Interviewer: What is the target?

Designer: Subunit IIB of a PTS sugar transporter from Bacillota. The binder is a nanobody.

Interviewer: Here are the sequences, each numbered sequentially rather than by an antibody scheme.

Target: MKPTILVCCASSVATSTIVAGKVREILDDQGFDVEVIQSSFAEMNSKIEMRHPCLIMVTGAVSTPEDIPALVATPFLTGIGKEAIIEKMCEIVGQAVAGK

Starting nanobody: QVQLQESGGGLVQPGGSLRLSCAASGSTSSLDFIGWYRQAPGKQREPVAISVVDMPSQYAEPVKGRFTISRDNAQNKVYLQMNSLKPEDTAVYYCWLLDEESAGTSWGQGTQVTVSS

Where is the site?

Designer: It spans the target's loops around S12 and G60 and the stretch from V72 to I80, mostly small, hydroxyl-bearing or aliphatic residues. All structures and changes in binding here are predictions, not measurements.

Interviewer: What about Q58L/A103G in the binder?

Designer: Q58 hydrogen-bonds to the target's T74 and T78, while A103 rests against its A14 and I18. The design ranks worse and has no reliable placement. Losing either the polar amide or the methyl could be responsible. The start remains our reference, the best so far.

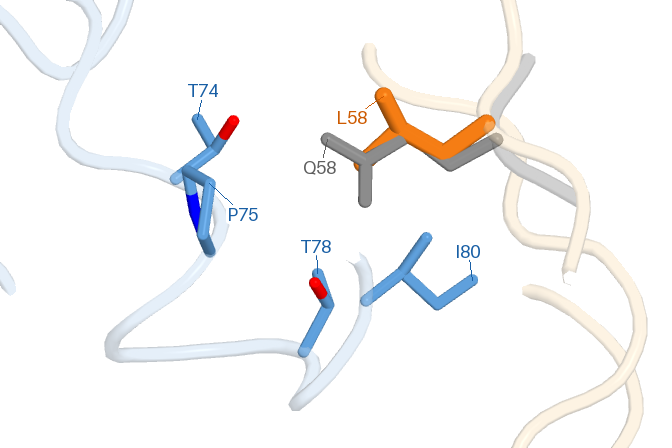
Q58L near the target's T74, T78 and I80, with the old side chain gray, the new orange and target residues blue. Dashes in these pictures mark polar contacts in a single prediction; the text follows the consensus of the predictions, so the two can differ.

Interviewer: And M55L/S102T?

Designer: M55 lies against the target's G60 and V72; S102 grazes A14. This is predicted to bind better and becomes the reference. L55 meets G60 and A61, while T102 still just grazes A14. The binder's W96 also reaches T78, and its E100 bonds to S11. Compact leucine may suit that small-residue loop, though neither replacement is isolated.

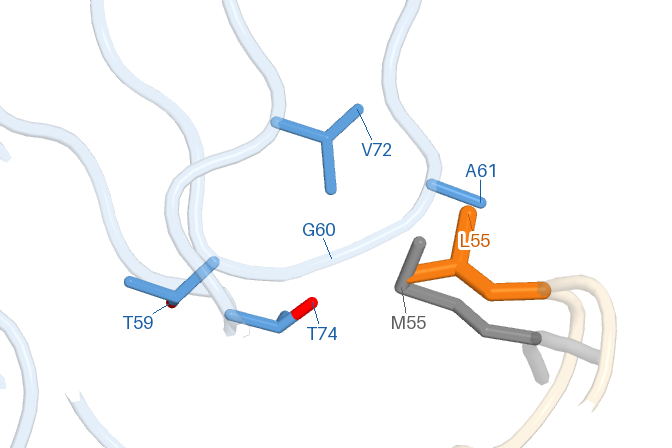
M55L beside the target's G60, A61 and V72.

Interviewer: What does E100R do?

Designer: E100 hydrogen-bonds to the target's S11 and T15. Reversing its charge scores about the same, so glutamate stays. R100 bonds to S12 through its own backbone, and the binder's E101 takes over S11, perhaps compensating.

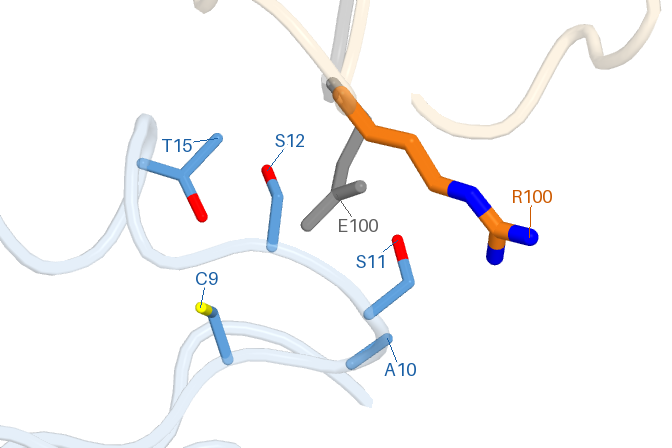
E100R near the target's S11, S12 and T15.

Interviewer: How about I50S/W96Q?

Designer: I50 touches the target's T78 and I80, and W96 touches T78. The pair is predicted to diminish binding and is dropped. S50 keeps only T78, Q96 has no lasting contact, and the binder's Q58 loses both hydrogen bonds. Removing hydrophobic bulk probably loosens this patch.

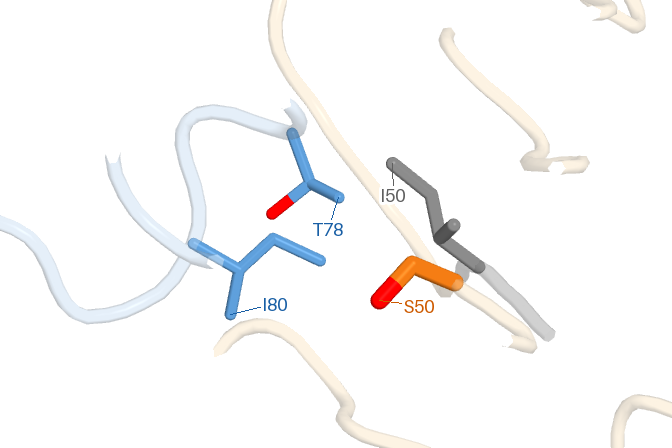
I50S beside the target's T78 and I80.

Interviewer: Take L55F/E100Y.

Designer: L55 sits against the target's G60 and A61, and E100 bonds to S11 and T15. The design scores far below the reference, which stands. The model cannot place it confidently, so crowding by either ring is only a guess.

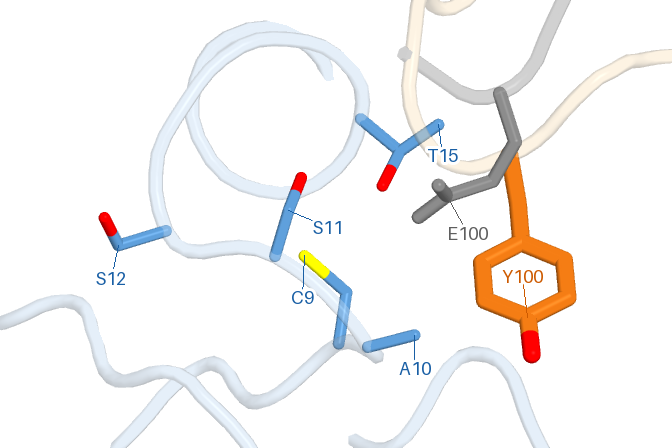
E100Y near the target's S11, S12 and T15.

Interviewer: What happens with D54F/Y59H?

Designer: Both old residues are peripheral, D54 brushing the target's A61 and Y59 its I80. This ranks worse and is set aside. F54 presses against A61 and H59 stays marginal, while the binder's W96 loses T78. The added hydrophobic contact apparently does not offset what is lost.

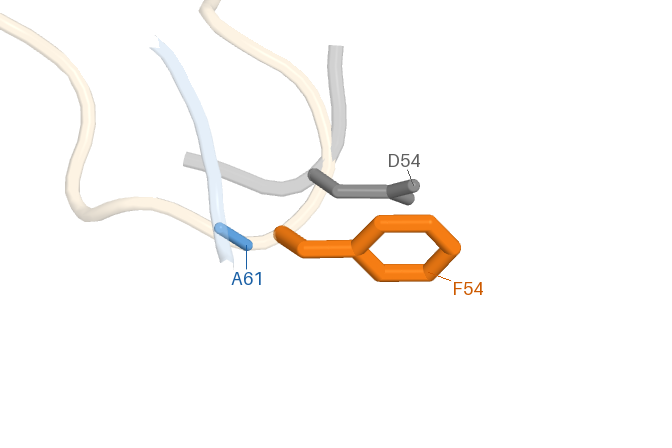
D54F beside the target's A61.

Interviewer: And D32Y/Q58E?

Designer: D32 has no consistent contact; Q58 bonds to the target's T74 and T78. The model finds this design more likely to bind, making it the reference. Y32 reaches A10, and E58 keeps both bonds, since carboxylates readily accept them from threonine hydroxyls. The binder's E100 gives up T15 but gains A10 and the S11 backbone. The new ring contact may help, but the credit cannot be divided.

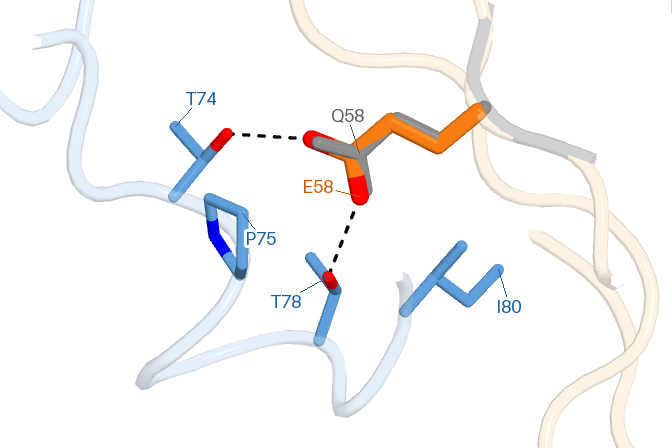
Q58E near the target's T74, T78 and I80.

Interviewer: What of V53L?

Designer: V53 has no regular contact with the target. The design ranks level with the reference and is not kept. L53 merely skims A61, probably too lightly to matter.

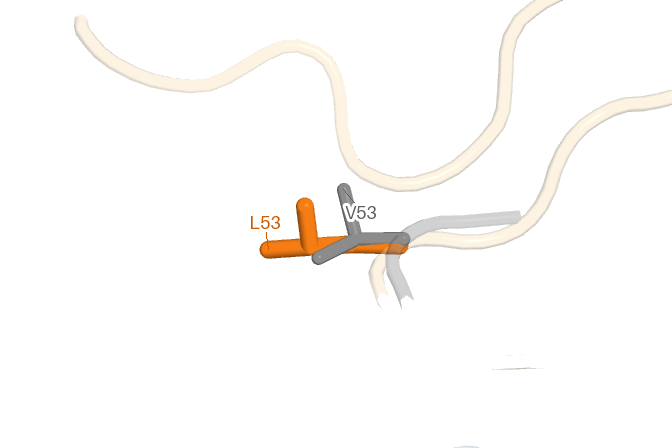
V53L, with no target residue close enough to draw.

Interviewer: How does Y32A/L98V fare?

Designer: Y32 leans on the target's A10, and L98 on its L77. Predicted binding is far worse, so both are retained. No dependable pose emerges. Shortening two side chains plausibly leaves gaps, though either could dominate.

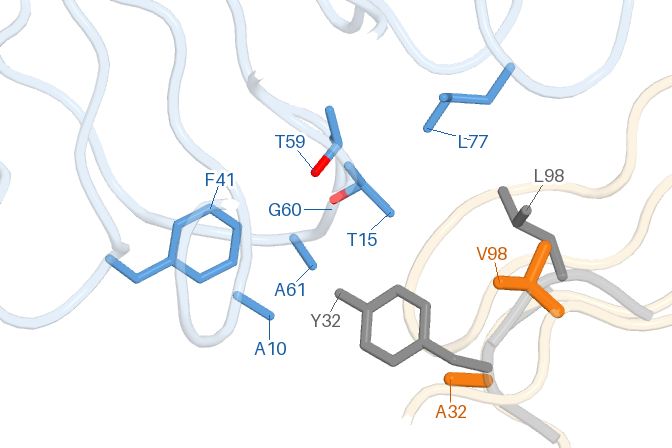
Y32A/L98V laid onto the earlier design's pose, near the target's A10 and L77.

Interviewer: And I50L/Y59F?

Designer: I50 contacts the target's T78 and I80, while Y59 just reaches I80. This scores far below the reference and is discarded. Its placement is uncertain, so contacts cannot explain it. Isoleucine's branching or tyrosine's hydroxyl may matter.

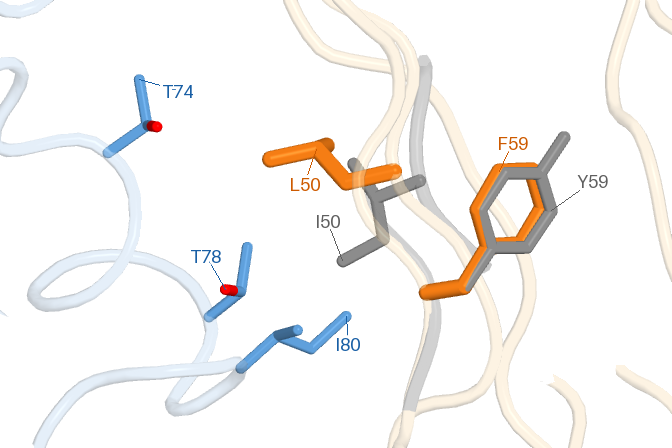
I50L/Y59F near the target's T74, T78 and I80.

Interviewer: What about F33Y/E58L?

Designer: F33 lies against the target's T74 and L77, and E58 bonds to T74 and T78. The design is less likely to bind, by the model, so the reference holds. Y33 gains hydrogen bonds to T59. L58 touches T78 and I80 but cannot bond to the threonines, a loss that may outweigh the gain.

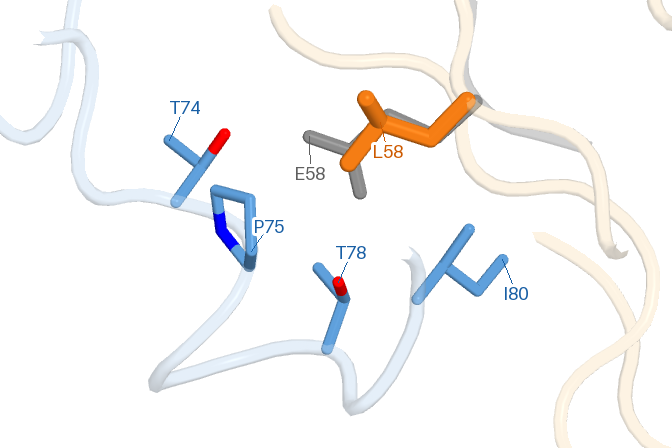
E58L beside the target's T74, T78 and I80.

Interviewer: And F33P?

Designer: This replaces the ring lying on the target's T74 and L77. It ranks far worse and is dropped, with no trustworthy pose. Proline removes the aromatic surface and may distort CDR1.

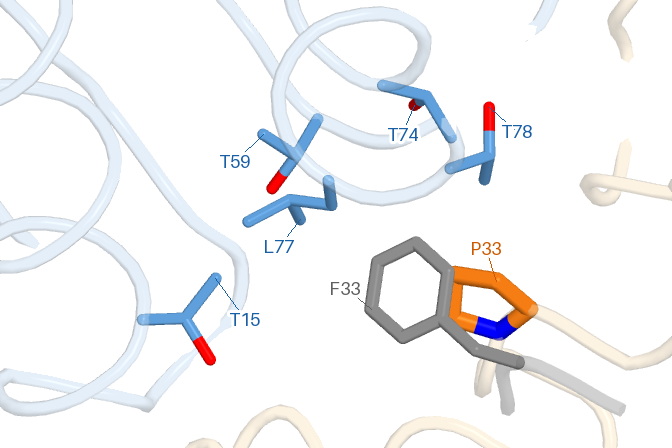
F33P near the target's T74 and L77.

Interviewer: What does F33Y do alone?

Designer: It adds a hydroxyl to that same ring. It is predicted to boost binding and becomes the reference. Y33 keeps L77 and bonds to both the backbone and side chain of the target's T59, which likely outweighs the binder's W96 losing T78 and A103 losing I18. This also isolates E58L as the liability in the earlier pair.

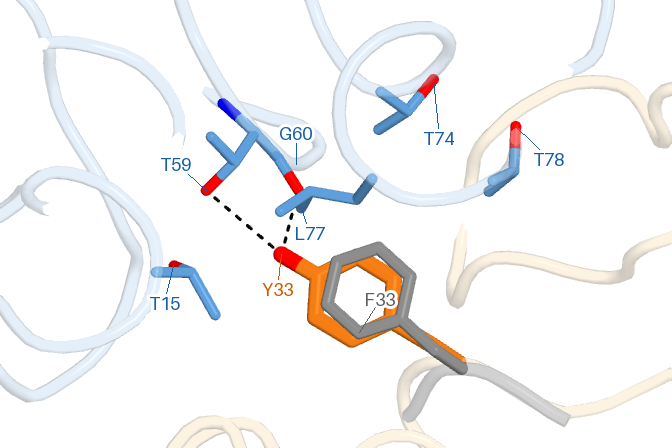
F33Y near the target's T59, T74 and L77.

Interviewer: How about D54L/D99L?

Designer: D54 brushes the target's A61, and D99 its T15. The design scores below the reference and is not adopted. L54 settles against A61, while L99 remains marginal. The binder's E100 gains bonds to T15, but its Y32 loses A10 and its E101 loses S12. That rearrangement may cost more than it returns.

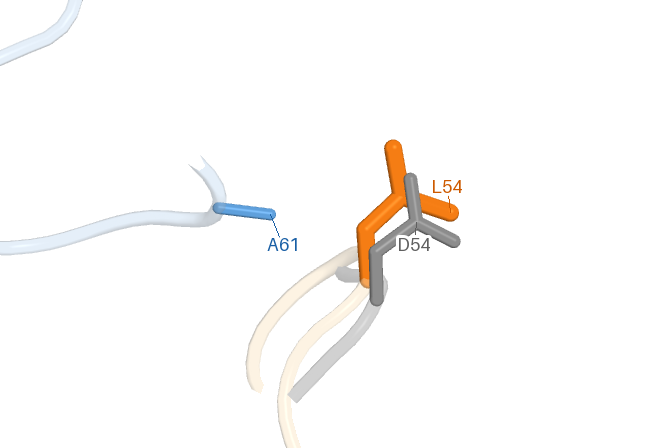
D54L beside the target's A61.

Interviewer: And L55F/E100Q?

Designer: L55 touches the target's G60 and A61; E100 bonds to the A10 and S11 backbone and the S11 hydroxyl. This is predicted to bind far worse, leaving the reference unchanged. F55 lies on G60, V72 and T74, Q100 only skims its loop, and the binder's Y33 loses a T59 bond. Both L55F designs fare badly while E100R was neutral, which casts suspicion on phenylalanine's bulk, though it is never tested alone.

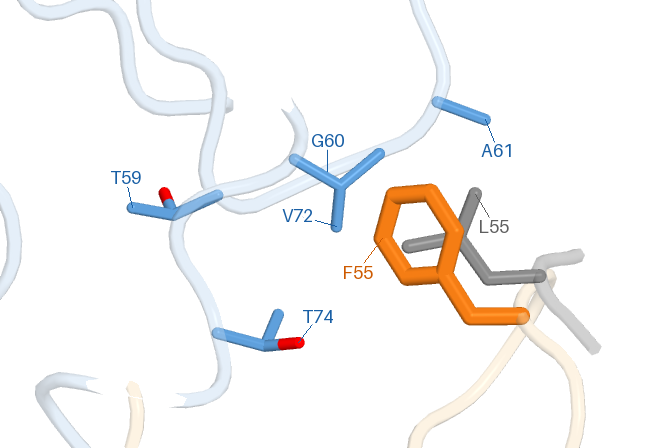
L55F near the target's G60, A61, V72 and T74.

Interviewer: What about E101Q?

Designer: E101 bonds to the target's S12 through its own backbone. Predicted binding is essentially unchanged, so E101 stays. Q101 keeps the bond, as expected for a contact that needs no particular side chain.

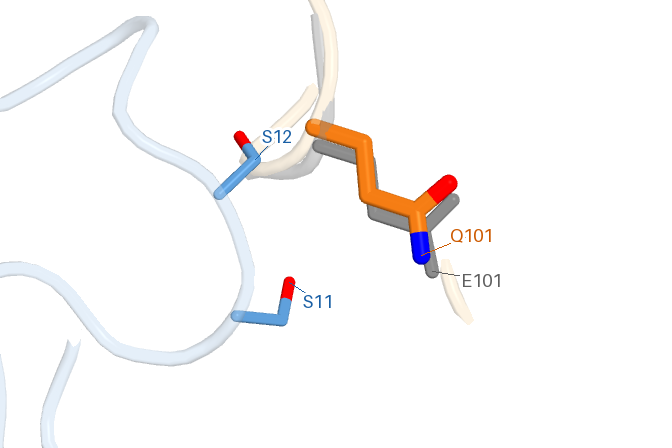
E101Q beside the target's S11 and S12.

Interviewer: Which design is best overall?

Designer: The one carrying D32Y/F33Y/M55L/Q58E/S102T. It ranks far better than the start, with a confidently modelled interface.

Its sequence: QVQLQESGGGLVQPGGSLRLSCAASGSTSSLYYIGWYRQAPGKQREPVAISVVDLPSEYAEPVKGRFTISRDNAQNKVYLQMNSLKPEDTAVYYCWLLDEETAGTSWGQGTQVTVSS

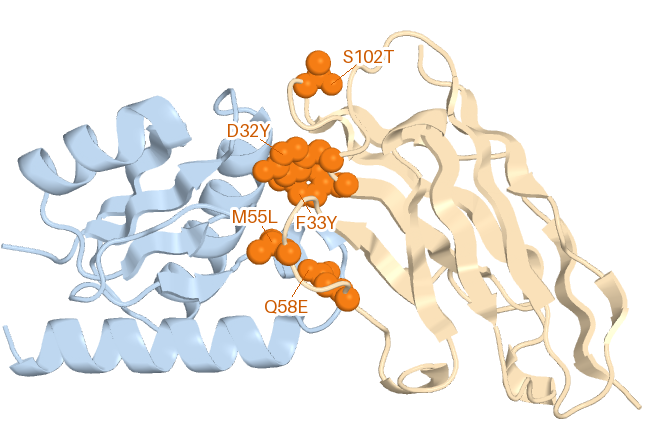
The final complex, with the target pale blue, the binder pale orange and side chains differing from the start as orange spheres.

Interviewer: What does this target want from a binder?

Designer: The predictions favor close-fitting side chains that also satisfy its hydroxyls. The clearest cases are tyrosine at binder position 33, bonding to the target's T59 while covering L77, and a hydrogen-bonding residue at 58, such as glutamate, facing T74 and T78.

Paired replacements lend weaker support to the binder's Y32 on A10 and G60, L55 on G60 and A61, I50 on T78, and L98 on L77. Its framework Y37 and P47, never varied, hold the target's T78 to I80. Its E100 and E101 engage the A10 to S12 loop, yet tolerate arginine and glutamine respectively.

The predictions argue against binder proline at 33 and leucine at 58. Less certainly, they disfavor phenylalanine at 55, hydrophobic residues at 54, and shrinking the side chains that cover the target's A10, L77 and T78.